User: A charged glutamate sits beside valines and a leucine on the strands of PduA, a shell protein of the propanediol utilization compartment in the Klebsiella/Raoultella group. How does a 63-residue minibinder meet that surface?

Target: MKSLGVIETRGLVAAVQAVDAACKSAGVSCIGYRKVGSGLVSVCFEGEISAIHTAIERGVAVAALIDPQVKSLTIARPERSVVDALSTLKGRPPRAERCRAA

Starting binder: MSEAEARARLERLFAENPKYRQIAEHVMNLSPEELEILRNMLEGKPGIARVISLLIAIKRAQQ

Co-folded model of the target and the binder:
Amino acid sequence: MKSLGVIETRGLVAAVQAVDAACKSAGVSCIGYRKVGSGLVSVCFEGEISAIHTAIERGVAVAALIDPQVKSLTIARPERSVVDALSTLKGRPPRAERCRAA
Amino acid sequence: MSEAEARARLERLFAENPKYRQIAEHVMNLSPEELEILRNMLEGKPGIARVISLLIAIKRAQQ
């Protein structure tokens, strides 16, 4: 069961940098992003728990250079009901399709 | 809102939608800040977002 990670930034620029850094640092896939109001952008990743931790750590570190109040969360091996709730995210990664296209 | 009031509202939502209890139990260990991130991503699911808001209220009442 794959794990989920989320990075929340103020502004799209920080989010793009976070996605780029996260996906380059570990074997995770960006499964969606969303402008969540008040200028906040959230991006969601899936992968093995260790890869998620690495990706979040790196993405947050890079995003923090632009948005010092960047936040994140990790959900290890989420139950299907949680995955289904989050699967309603409809946005694409900020760099168009997915981390690989970056 | 008091912890007792938030829990009562949660139990009502759980009775109306048993799936919400499963979700709440799975994410209840997250911090209030983490729960806010999760809630923000659920703008298309107001029922689940309400569950998360009540969890946040409970956790902050316990501080």

Model: Binder N40, on helix 3, hydrogen-bonds to that glutamate, target E8, while binder I37 and M41 rest on the strands nearby. Binder helix 2 lies against target P78 to V82. All structures and binding outcomes here are computed, not measured.

User: What does the mutation I37→V do?

Model: It is predicted to strengthen binding and becomes the template, the design that further mutations build on. Valine keeps isoleucine's contacts with target V6, E8, K71 and L73, giving up S72. Binder E33 now reaches target K71 and binder L38 reaches L73, though binder E43 and I48 lose some packing. The smaller side chain may let helix 3 settle better.

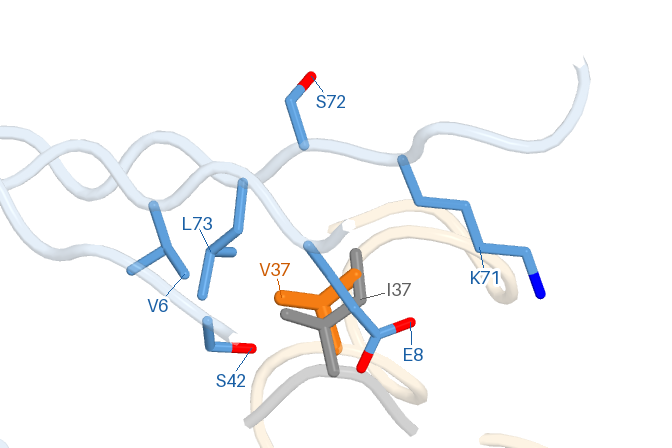
I37→V near target V6, E8, K71 and L73, with the old side chain gray, the new one orange and target residues blue. Dashes in these pictures mark polar contacts in a single prediction; the description keeps to bonds found in a majority of the models.

User: And Q22→E/E33→D/E36→D?

Model: Predicted binding is essentially unchanged, so the template stays. Position 22 loses its hydrogen bond to target E79. D33 still touches target K71, and D36 keeps the salt bridge to it but sits near the like-charged target E8.

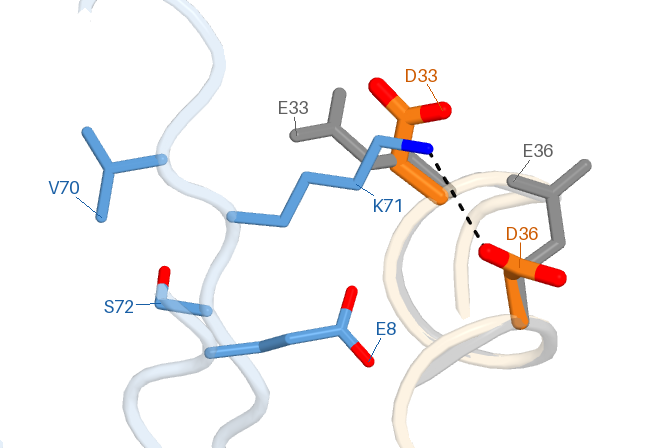
E33→D/E36→D beside target E8 and K71.

User: What about E34→F, on helix 3?

Model: This is predicted to be severely damaging. The glutamate lies against target L73, whereas the phenylalanine variant has no reliable placement. A hydrophobic neighbour evidently does not guarantee room for a ring.

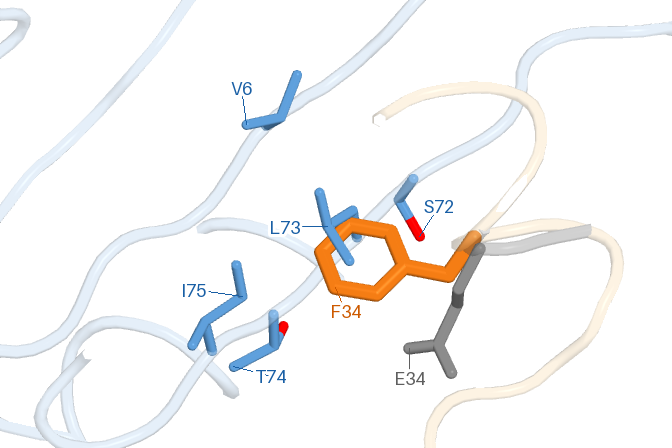
E34→F laid onto the template's pose, near target S72, L73 and T74.

User: How does L42→I fare?

Model: It is predicted to be neutral and is not kept. Either isomer touches target A85 from this loop, and binder E43 regains packing against target R34 without evident benefit.

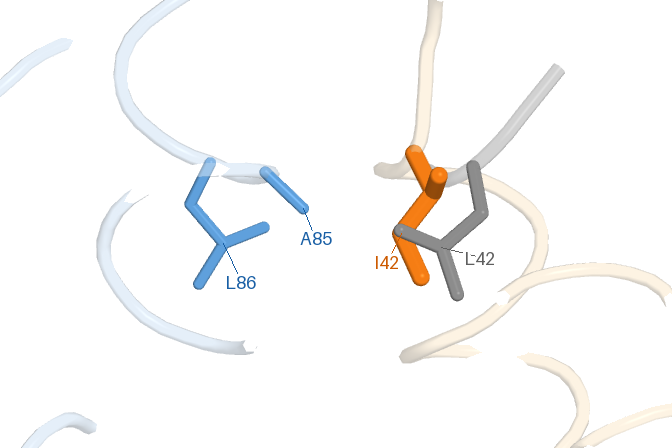
L42→I next to target A85 and L86.

User: Suppose helix 2 takes Q22→I.

Model: The swap is predicted to be tolerated, with no gain. Isoleucine cannot make glutamine's hydrogen bond to target E79 and only grazes E79 and S81; binder L42 also leaves target A85. That bond seems dispensable.

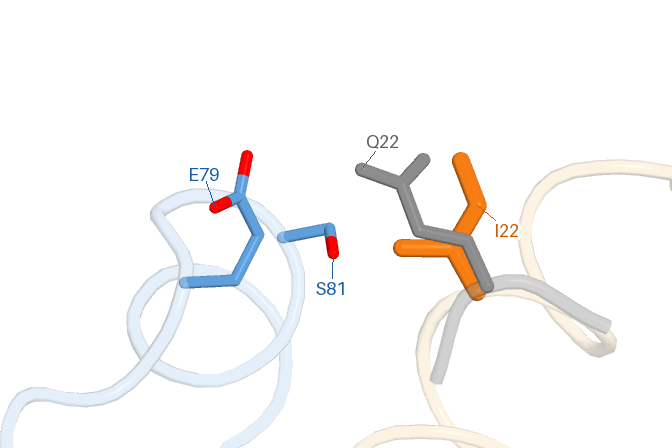
Q22→I near target E79 and S81.

User: And E43→Q, in the loop after helix 3?

Model: Predicted binding is about the same, and the template stands. A salt bridge to target R34 gives way to packing on target V36, so the charge pair appears replaceable.

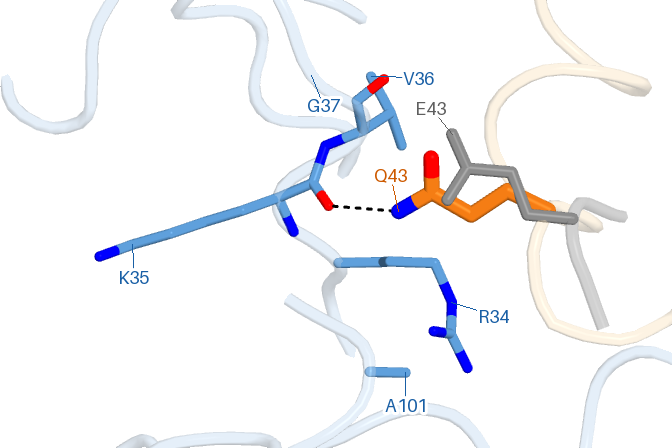
E43→Q with target R34 and V36.

User: What happens with E34→G?

Model: It is predicted to weaken binding sharply, leaving no dependable model of the complex. Glycine removes the side chain resting on target L73 and may also loosen the helix.

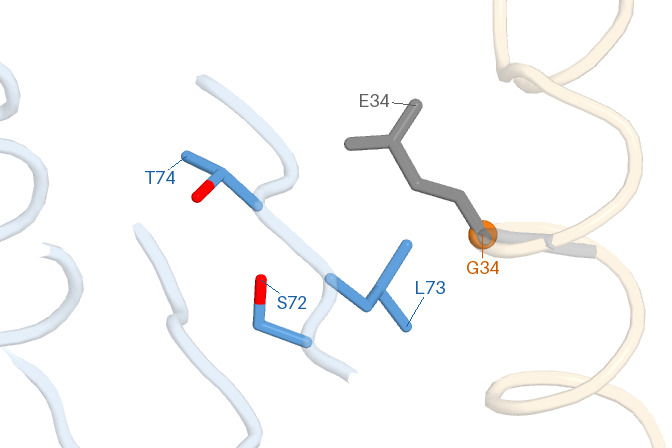
E34→G laid onto the template's pose, beside target S72, L73 and T74.

User: Take H26→K/N40→H/K45→W together.

Model: The combination is predicted to be highly deleterious. In the template, H26 touches target E79, N40 bonds to target E8 and lies on V36, and K45 meets target A85. The variant's position is uncertain, and no single mutation can be blamed.

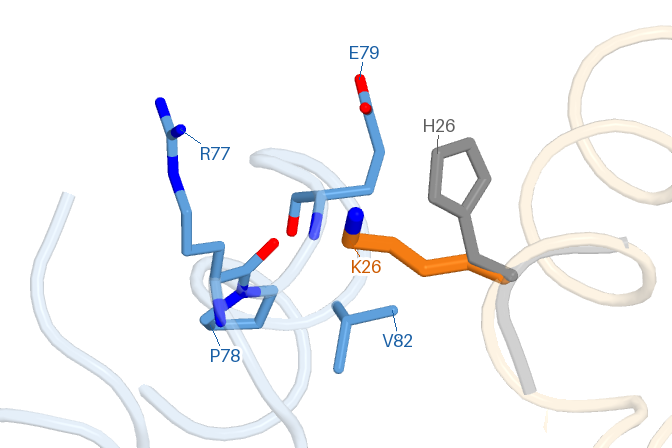
H26→K laid onto the template's pose, near target R77, P78, E79 and V82.

User: What of I23→V/L38→I/E43→D?

Model: Predicted binding is reduced. These conservative swaps alter the residues meeting target S81, L73 and R34, respectively. Shorter or differently branched side chains may fit less well, but without a trustworthy pose the cause is unresolved.

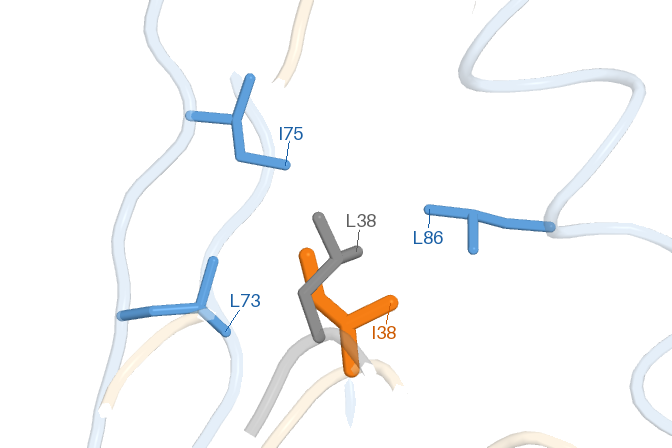
L38→I among target L73, I75 and L86.

User: And E33→Y alone?

Model: It is predicted to weaken binding, and the docking becomes uncertain. Glutamate sits against target K71, as does aspartate in the earlier neutral step, so an acid may suit that lysine better than a bulky ring.

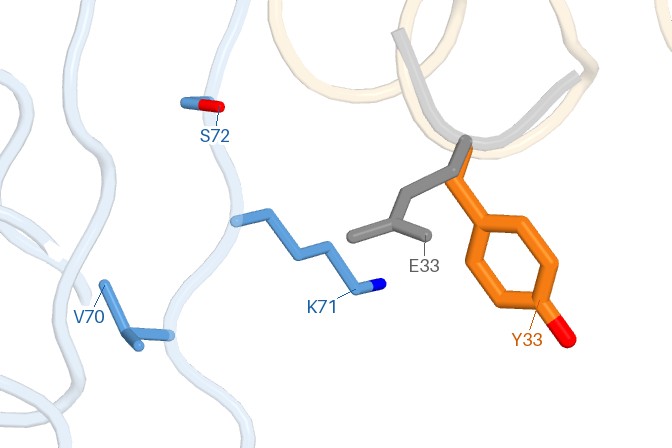
E33→Y near target V70, K71 and S72.

User: How about Q22→Y/H26→E/E43→R?

Model: This step is predicted to be strongly advantageous and gives the new template. Y22 still lies on target E79 but now hydrogen-bonds to the backbone of target R77. E26 moves from histidine's contact with E79 to R77, also bonding to its backbone. R43 trades the salt bridge with target R34 for packing and a backbone hydrogen bond at target V36.

Binder I23 shifts from target S81 to E79 and binder L38 from target L73 to I75; binder I48 gains target S81, while binder M41 loses target L89. Bonds to exposed backbone plausibly anchor the helices, though the credit belongs to the set.

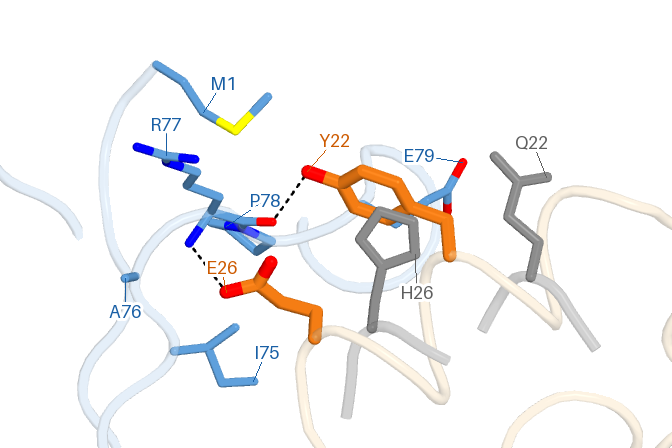
Q22→Y/H26→E along target I75, R77, P78 and E79.

User: What does E34→Q do on that template?

Model: Predicted binding is improved, and Q34 is carried forward. It keeps the contact with target L73 and adds a hydrogen bond to the backbone of target S72. An amide can donate such a bond where a carboxylate cannot. With phenylalanine and glycine faring badly, this position seems to want a polar side chain of about this length.

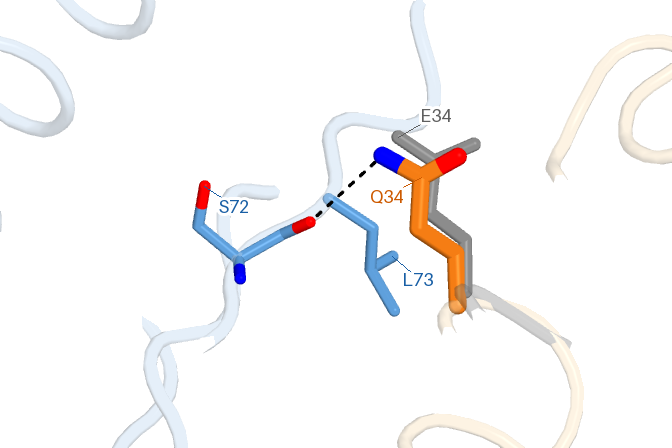
E34→Q beside target S72 and L73.

User: And I23→S/M41→L/I48→H?

Model: Together they are predicted to be very damaging, with no credible pose. In the template, I23 covers target E79 and V82, and I48 covers target S81 and V82. M41 nestles among target V6, S42 and L86, its backbone bonding to target R34. Lost hydrophobic packing is a likely cause, but the effects cannot be separated.

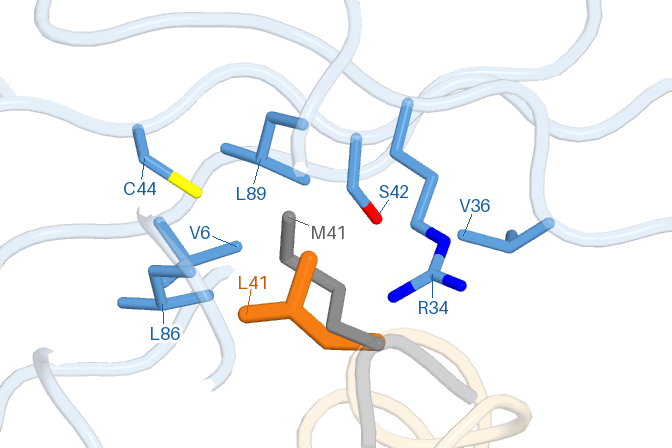
M41→L among target V6, R34, S42 and L86.

User: What about I23→S/L30→A/M41→Y?

Model: Predicted binding is greatly reduced, and the arrangement is again unclear. Alanine shortens a loop residue that rests on target L73, and tyrosine may crowd methionine's niche. Since this step and the previous one share I23→S, neither shows that M41 itself is essential.

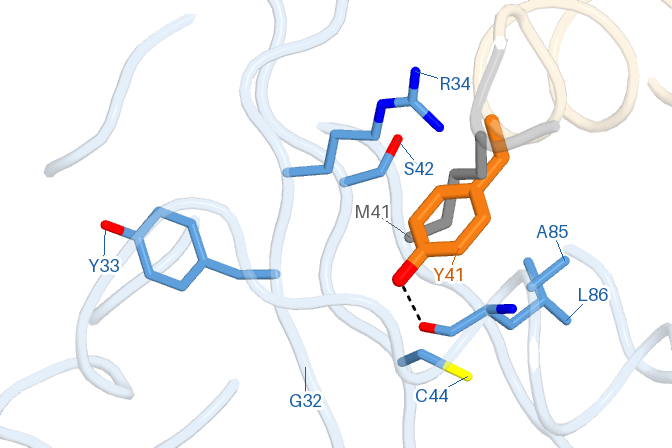
M41→Y near target R34, S42, C44 and L86.

User: Does L54→N, on helix 4, matter?

Model: It is predicted to be neutral and is left out. Neither side chain makes lasting contact with the target.

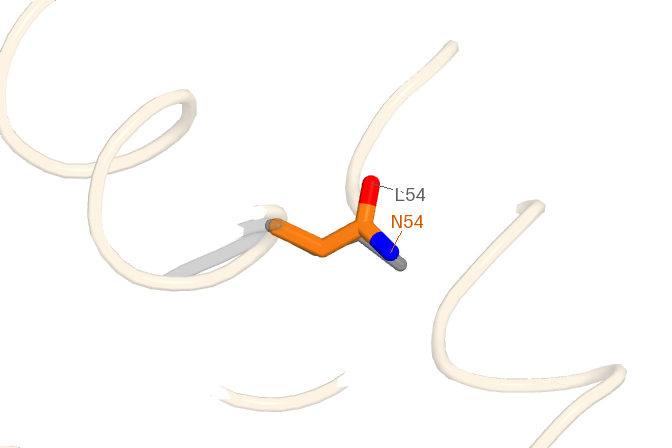
L54→N, with no target residue close enough to draw.

User: And N40→F?

Model: A large loss of binding is predicted. Asparagine hydrogen-bonds to target E8 and touches V36. The variant cannot be placed reliably, but phenylalanine cannot supply that bond and would presumably press a nonpolar ring against the charge.

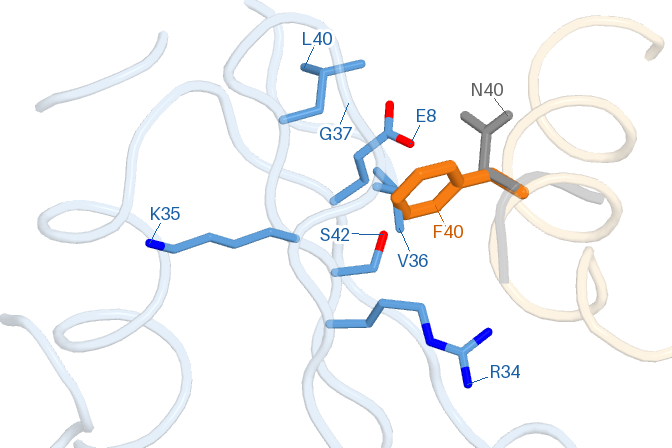
N40→F laid onto the template's pose, near target E8 and V36.

User: What does K19→E do on helix 2?

Model: The reversal is predicted to be strongly deleterious. Lysine lies along target E79 and hydrogen-bonds to S81, while glutamate scarcely reaches either, probably repelled by E79. Binder Y22 also loses its bond to target R77, and a new contact between binder M41 and target C44 does not compensate.

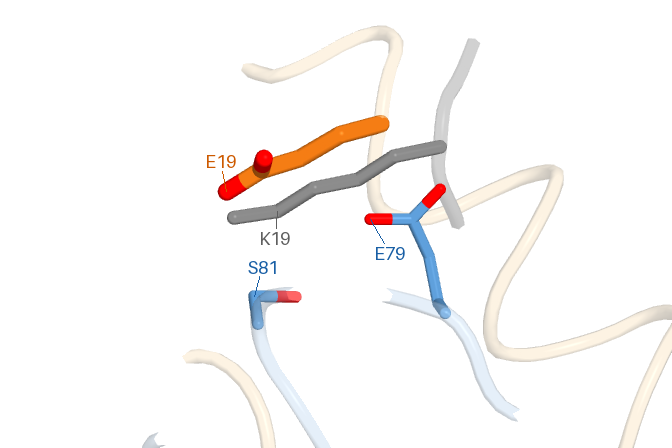
K19→E beside target E79 and S81.

User: Which design comes out best overall?

Model: The one carrying Q22→Y/H26→E/E34→Q/I37→V/E43→R. Its predicted binding is far better than the start's, with a confidently modelled interface.

Final binder: MSEAEARARLERLFAENPKYRYIAEEVMNLSPEQLEVLRNMLRGKPGIARVISLLIAIKRAQQ

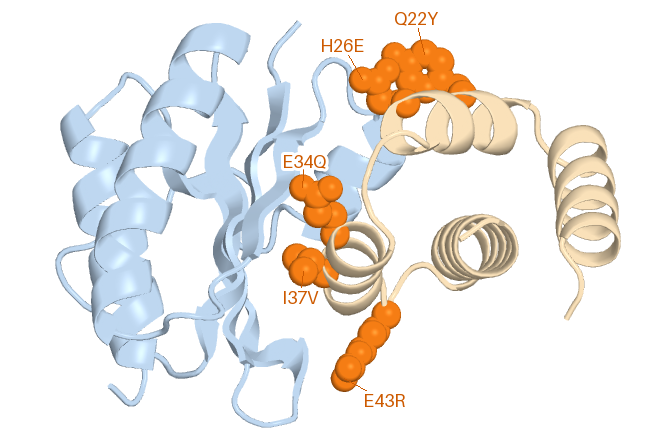
The final complex, target pale blue and binder pale orange, with side chains that differ from the start as orange spheres.

User: So what does this target want from a binder?

Model: The predictions favor a hydrophobic centre edged with hydrogen bonds. At the centre, a compact valine suits position 37, by target K71 and L73. Binder I23, L30, L38, M41 and I48 cover target V6, L73, I75, V82 and L86, though these binder residues change only in combinations.

Around it, the models favor lysine at 19 by target E79 and S81, an acid at 33, glutamine at 34 for the target S72 backbone, and asparagine at 40 for target E8. Binder Y22, E26 and R43 are favored as a group, reaching the backbone of target R77 and V36.

The predictions argue against aromatic rings at 33, 34 or 40, glycine at 34, an acid at 19, and shrinking or reshaping several hydrophobic contacts at once.